User: A tyrosine near the end of the target, an SMI1-KNR4 cell-wall protein, lies against the third helix of this 94-residue minibinder. What surrounds it?

Target: MPDTVDDVVEHLVSLGLAAREDLVPCSATEIEEIRAVQRVPALPGQYVDFLRTMGRSAGRFLRGSDFFYPQLVELVEEARDLLAENDVAHLMLPGSVVVGLHQGYQVYWMEPGEPSGRVHWYDEGEESVTRSWPSLVDFLVAQADEQKRVIDTYRL

Starting binder: MRREAIRLLRESVRLRTRLEGRYEEVAEKATEFVSEVTGEPEEEIEERIELMQRDVGGLAPAFEFVGQAAADHVEDYPEKVKEALRRFIEALRR

Reply: That is target Tyr154, which meets binder Leu51, Met52, Asp55 and Arg48. Binder helix 4 lies along target Arg63, His102 and Leu156, while the arginines of helix 1 face target Asp66, Glu74, Glu85 and Glu124. All structures and effects on binding here are computed estimates, not measurements.

User: Call the best design so far the parent sequence. Will R10L with L51V let it engage the target more strongly?

Reply: No, far less strongly, by prediction. Binder Arg10 pairs with target Glu85 and Glu124, which leucine cannot do, and valine shortens the side chain resting on target Tyr154. The variant has no reliable placement, so either loss could be responsible.

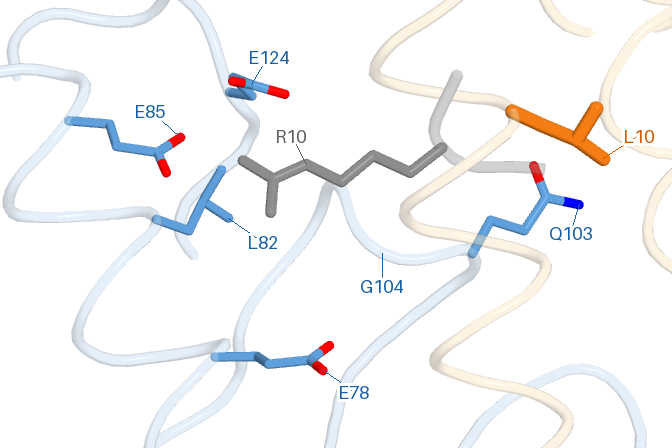
R10L overlaid on the parent's pose near target Glu85 and Glu124, with the old side chain gray, the new one orange and target residues blue. Only one of the repeated predictions is pictured each time, with dashes for its possible hydrogen bonds; the discussion ignores those that don't recur across predictions.

User: Tell me plainly whether F65M with D72L helps or harms binding.

Reply: Neither, really, as modelled. In binder helix 4, Met65 loses phenylalanine's contact with target Leu156, and Leu72 rests against target Arg63 in place of a salt bridge. New helix 1 contacts, including binder Arg7 with target Glu78, may compensate. The parent sequence stays.

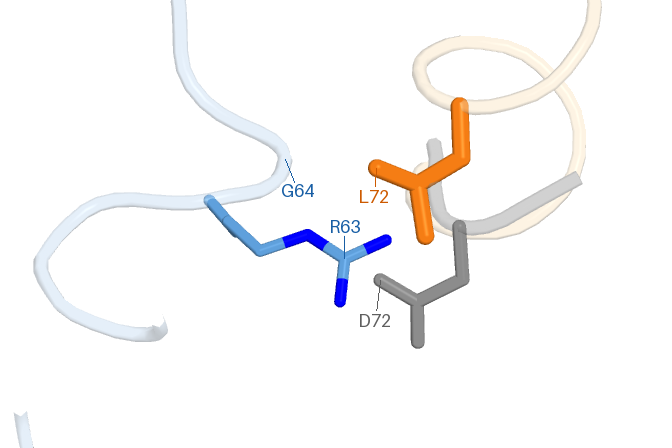
D72L beside target Arg63 and Gly64.

User: Would V13I with R16K make the binder better?

Reply: Probably not; it looks worse. Both helix 1 positions originally lie against target Tyr105. Isoleucine keeps that contact and adds target Gln103, but lysine only grazes the ring, perhaps because it lacks arginine's flat end group.

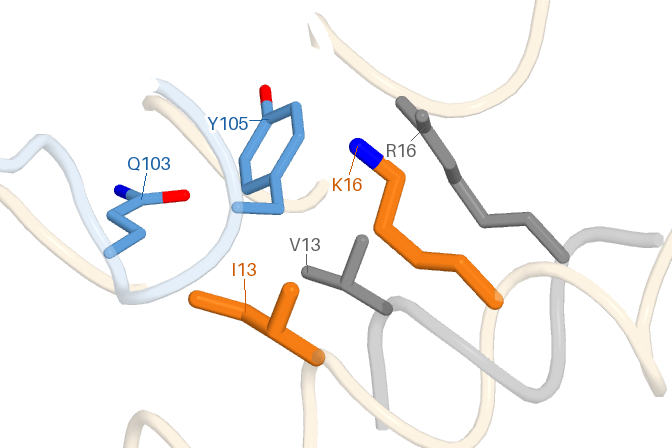
V13I and R16K near target Gln103 and Tyr105.

User: Would R16M with A71I be a gain or a loss for binding?

Reply: A large predicted loss. Methionine replaces the binder arginine on target Tyr105, and isoleucine puts branched bulk in helix 4, where alanine just brushes target Gly64. No dependable complex emerges, leaving the cause open.

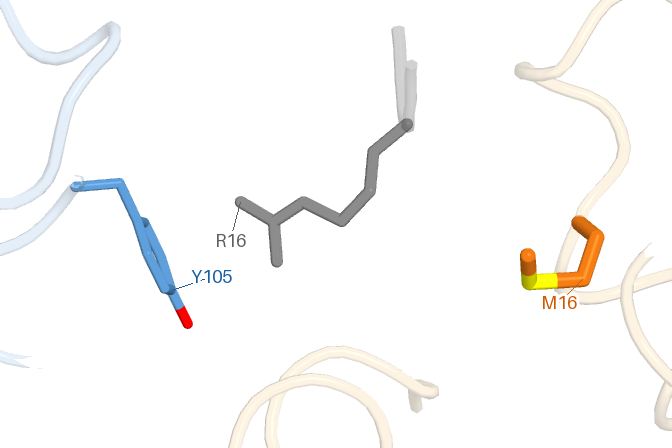
R16M overlaid on the parent's pose beside target Tyr105.

User: Will I6R, R14M and A71M together let the binder engage more strongly?

Reply: Yes, far more strongly in the prediction, and this becomes the parent sequence. In binder helix 1, Ile6 hardly reaches the target, whereas Arg6 forms salt bridges with target Asp66 and Glu78 and lies along Leu101, Gln103 and Gly104. Binder Met71 settles against target Gly64, whose lack of a side chain leaves backbone accessible. These gains apparently outweigh losing binder Arg14's bridges to target Glu85 and Glu124, though no substitution can be credited alone.

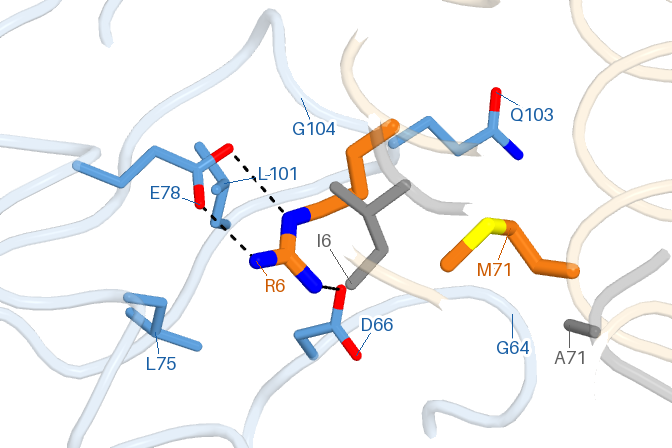
I6R and A71M with target Gly64, Asp66, Glu78 and Gln103.

User: Do R48M, D55W and Q68G together help or harm binding?

Reply: They harm predicted binding greatly. In binder helix 3, Arg48 hydrogen-bonds to the backbone of target Tyr154 and Arg155, and Asp55 bonds to that tyrosine. Binder Gln68, in helix 4, bonds to the backbone of target Arg63. All these polar side chains go at once, which may be why the variant finds no convincing fit.

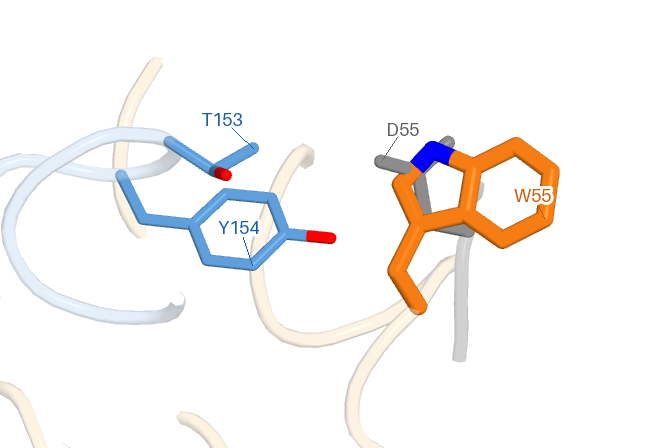
D55W overlaid on the parent's pose near target Thr153 and Tyr154.

User: Would R6N, E64H and M71Y make the binder better?

Reply: Probably not; it looks worse. Binder Asn6 hydrogen-bonds to target Asp66 but, being neutral, forms no salt bridges. In helix 4, binder His64 loses glutamate's bond to target His102. Binder Tyr71 spreads across target Arg63, Gly64 and Ser65, seemingly without making up the difference.

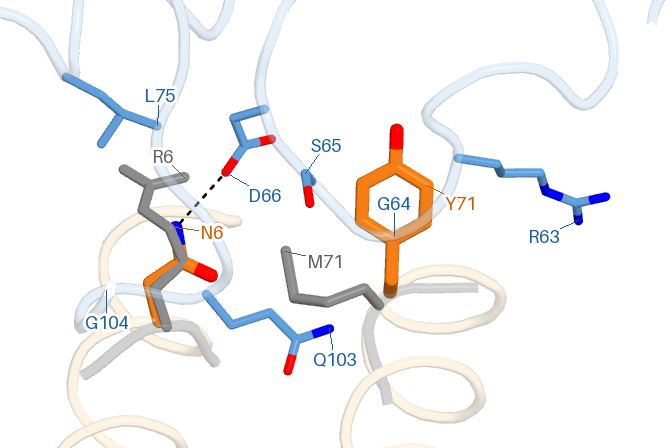
R6N and M71Y with target Arg63, Gly64, Ser65 and Asp66.

User: Would L51E with F65A be a gain or a loss?

Reply: A large computed loss. Binder Leu51 and Phe65 cover target Tyr154 and Leu156, respectively. Adding a charge at one and removing the ring at the other plausibly undoes that hydrophobic packing, but there is no trustworthy pose to confirm it.

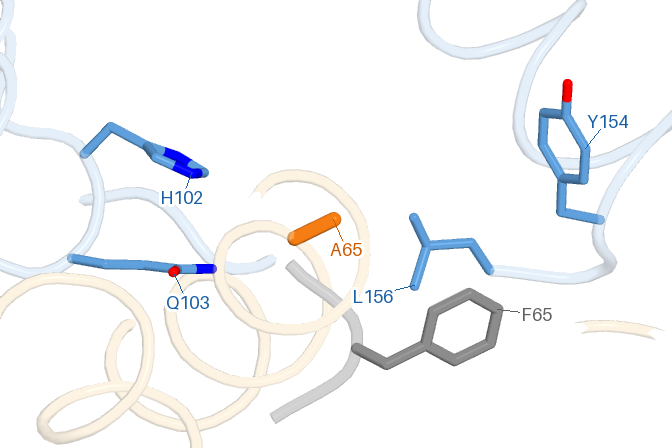
F65A overlaid on the parent's pose near target Tyr154 and Leu156.

User: Will R6K with R48E let the binder engage more strongly?

Reply: No, it is expected to bind far less strongly. Binder Lys6 keeps the positive charge facing target Asp66 and Glu78, with fewer hydrogen-bond donors. Binder Glu48 cannot donate arginine's bonds to the target backbone, however suitable its charge seems beside target Arg155. The variant's position is too uncertain to assign blame.

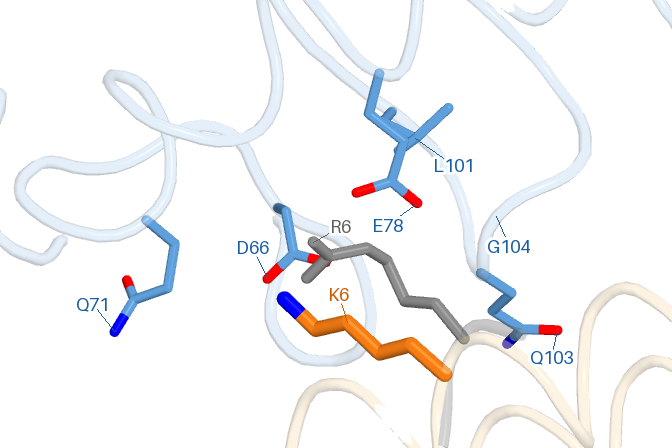
R6K overlaid on the parent's pose near target Asp66 and Glu78.

User: Tell me plainly whether D55S with Q68K helps or harms.

Reply: It harms modelled binding badly. Binder Ser55 still hydrogen-bonds to target Tyr154 but loses aspartate's packing there. Binder Lys68 gives up target Arg63 and Leu156 and only skims Gln103. Binder Arg48 also loses its backbone bonds, suggesting a looser hold on the target's tail.

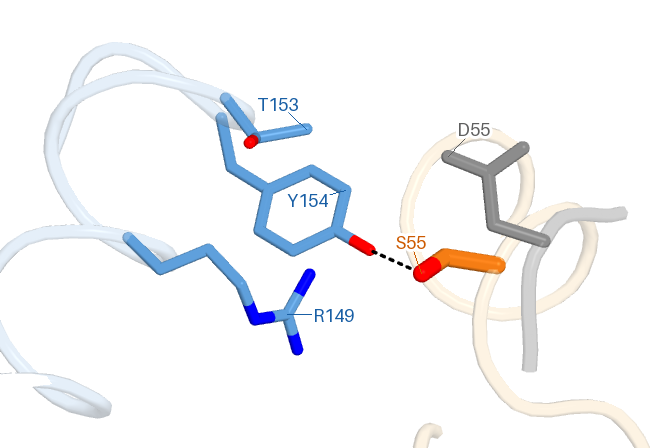
D55S near target Arg149, Thr153 and Tyr154.

User: Would R6N with R48Q make the binder better?

Reply: Probably not; it looks far worse. Binder Asn6 again trades salt bridges for a hydrogen bond to target Asp66. Binder Gln48 touches target Tyr154 and Arg155 without bonding to their backbone. Shorter, neutral amides seem to be poor stand-ins for this pair of arginines.

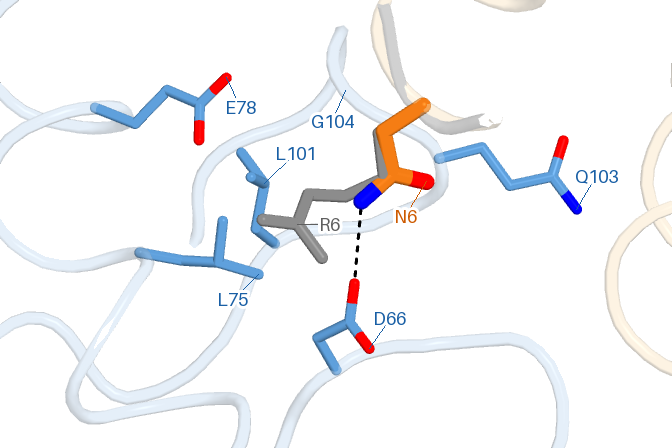
R6N near target Asp66, Glu78 and Gln103.

User: Would L9P with D72P be a gain or a loss?

Reply: A large loss, as predicted. Binder Leu9 leans on target Gln103, and binder Asp72 pairs with target Arg63. Proline removes those side chains and, lacking a backbone amide hydrogen, probably disrupts helices 1 and 4. No credible binding arrangement remains.

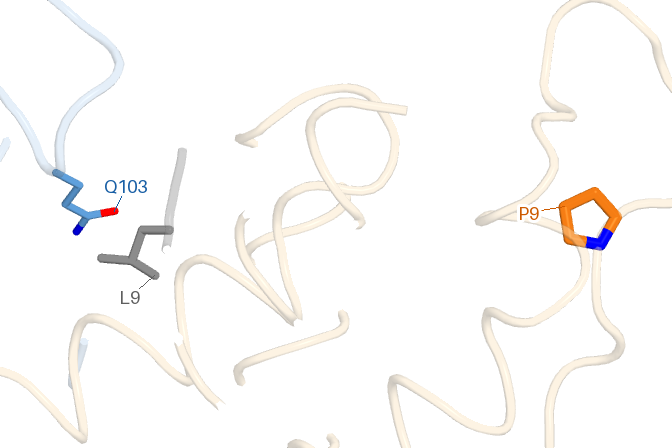
L9P overlaid on the parent's pose beside target Gln103.

User: Will D76E with K82I let the binder engage more strongly?

Reply: Yes, more strongly, by prediction, and both enter the parent sequence. Neither binder position, 76 in helix 4 or 82 in helix 5, touches the target consistently before or after. Binder Met14 now rests on target Glu124, but the contacts do not really explain the improvement.

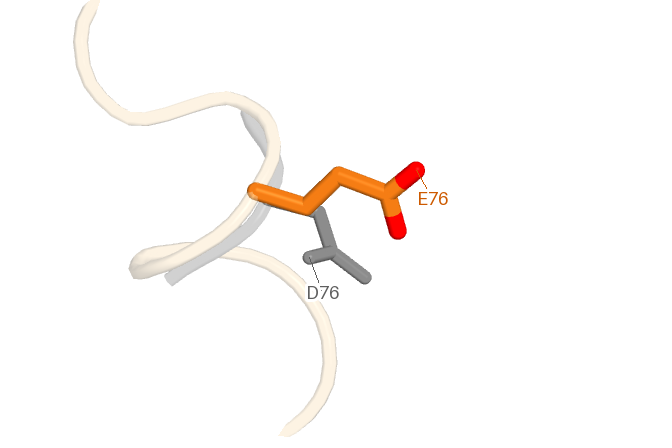
D76E, with no target residue close enough to draw.

User: Does M14R with L51R help or harm binding?

Reply: It helps predicted binding, and this becomes the parent sequence. Back in helix 1, binder Arg14 keeps methionine's contact with target Glu124 and adds a salt bridge. Binder Arg51 exchanges leucine's packing on target Tyr154 for a hydrogen bond to the backbone of target Thr153. Either new polar contact could contribute.

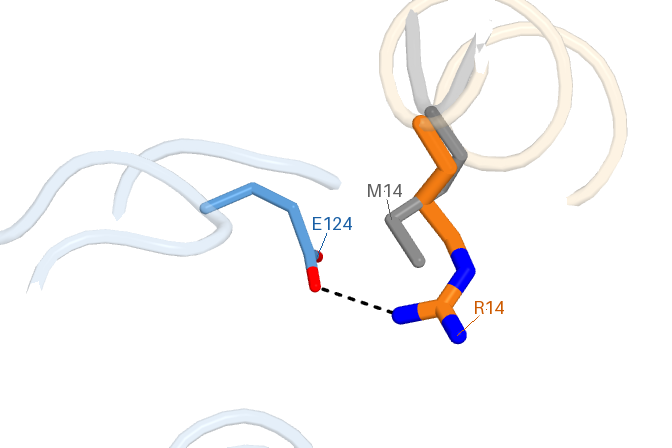
M14R beside target Glu124.

User: Would R6K with M52V make the binder better?

Reply: Probably not; it looks far worse. Binder Lys6 retains arginine's contacts, including the bridges to target Asp66 and Glu78. The shorter Val52, in binder helix 3, keeps target Tyr154 but loses Leu156. Binder Arg48's backbone bonds and Arg10's bridge to target Glu124 also disappear, so the damage may be spread across the interface.

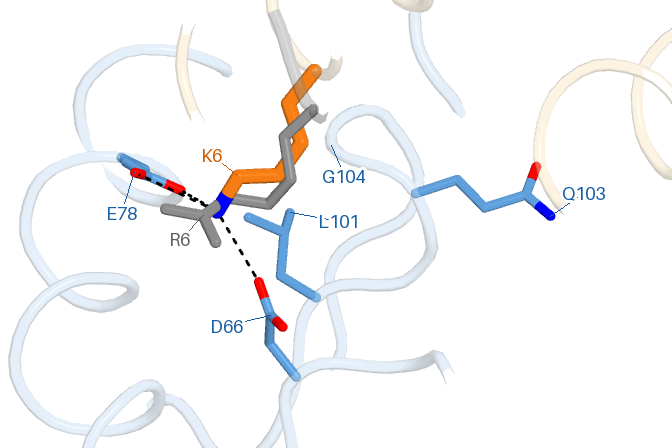
R6K near target Asp66, Glu78, Gln103 and Gly104.

User: Would R10K with R14E be a gain or a loss?

Reply: A large modelled loss. Binder Lys10 preserves the bridges to target Glu85 and Glu124, but not arginine's packing on target Leu82 and Tyr105. Binder Glu14 replaces a salt bridge with negative charge beside those same glutamates, making repulsion a likely contributor.

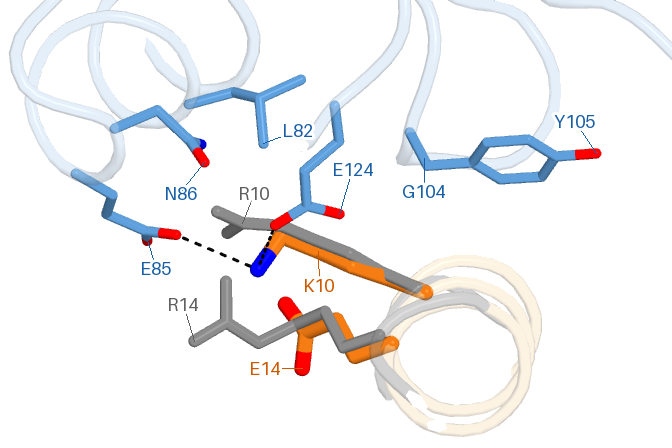
R10K and R14E with target Leu82, Glu85, Tyr105 and Glu124.

User: Will R16M with F65I let the binder engage more strongly?

Reply: No, far less strongly, as computed. In the parent sequence, binder Arg16 pairs with target Asp123 and bonds to the backbone of target Glu124, which methionine's side chain cannot replicate. Isoleucine also replaces the binder's ring on target Leu156. Without a settled pose, these remain possible causes only.

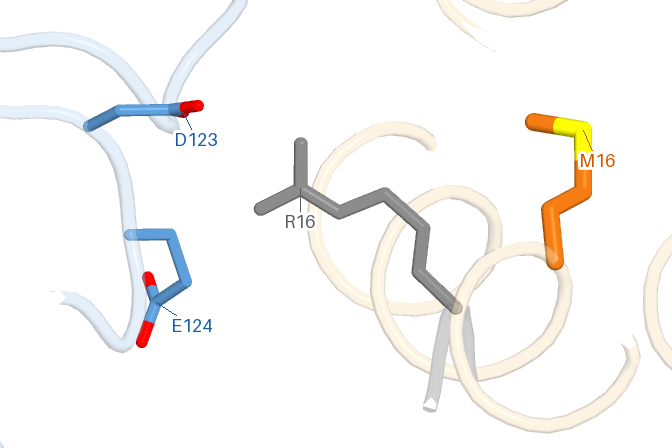
R16M overlaid on the parent's pose near target Asp123 and Glu124.

User: Tell me plainly whether D55E with L59M helps or harms.

Reply: It harms predicted binding. Binder Glu55 keeps aspartate's bond and packing with target Tyr154, while position 59, in helix 4, makes no lasting contact either way. Binder Arg48 loses its backbone bonds, perhaps because the longer acid shifts helix 3.

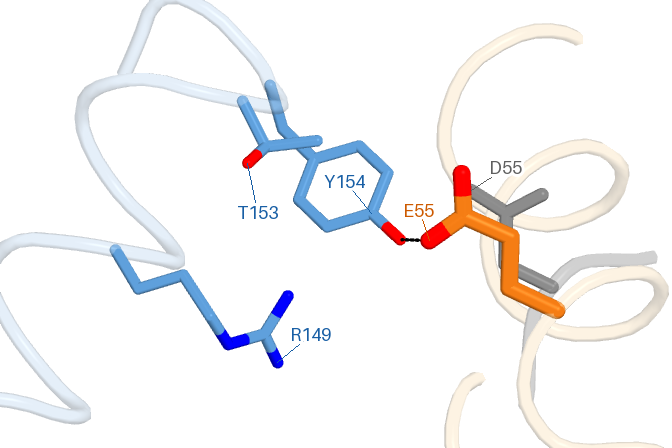
D55E near target Arg149, Thr153 and Tyr154.

User: Which design ranks best, and what does this target want?

Reply: The best carries I6R, L51R, A71M, D76E and K82I, with position 14 back to arginine, and is predicted to bind far better than the start.

Its sequence: MRREARRLLRESVRLRTRLEGRYEEVAEKATEFVSEVTGEPEEEIEERIERMQRDVGGLAPAFEFVGQAAMDHVEEYPEKVIEALRRFIEALRR

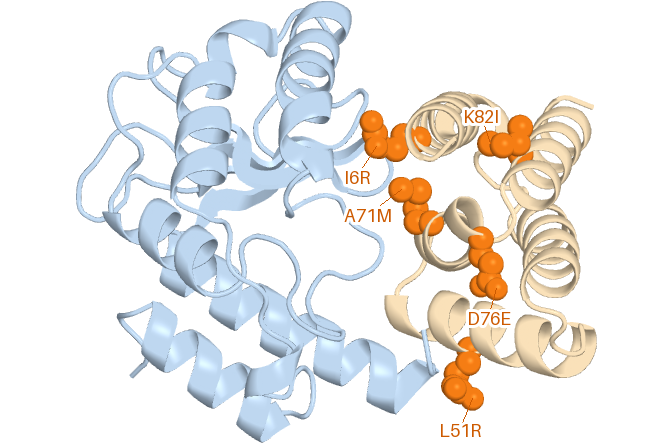
The whole final complex, target pale blue and binder pale orange, with side chains that differ from the start as orange spheres.

The predictions favor an arginine-rich helix 1 against the target's acids: binder Arg6 for target Asp66 and Glu78, Arg10 for target Glu85 and Glu124, Arg14 for target Glu124, and Arg16 for target Asp123. Arginine seems to suit this surface by combining charge, reach and packing.

Around the target's tail, from Thr153 to Leu156, they favor backbone hydrogen-bond donors at binder positions 48 and 51, a short acid at 55, and substantial hydrophobic side chains such as Met52 and Phe65. In helix 4, they favor polar partners, with binder Glu64 meeting target His102 and binder Gln68 and Asp72 meeting target Arg63, plus binder Met71 covering target Gly64. There is some latitude, since F65M with D72L is tolerated in the starting design.

They disfavor acid at binder position 14, prolines in the contacting helices, and shortening the side chains that hold the target's tail. Variants that swap an interface arginine for lysine also rank lower. Because the substitutions come in groups, each single-position preference remains an inference.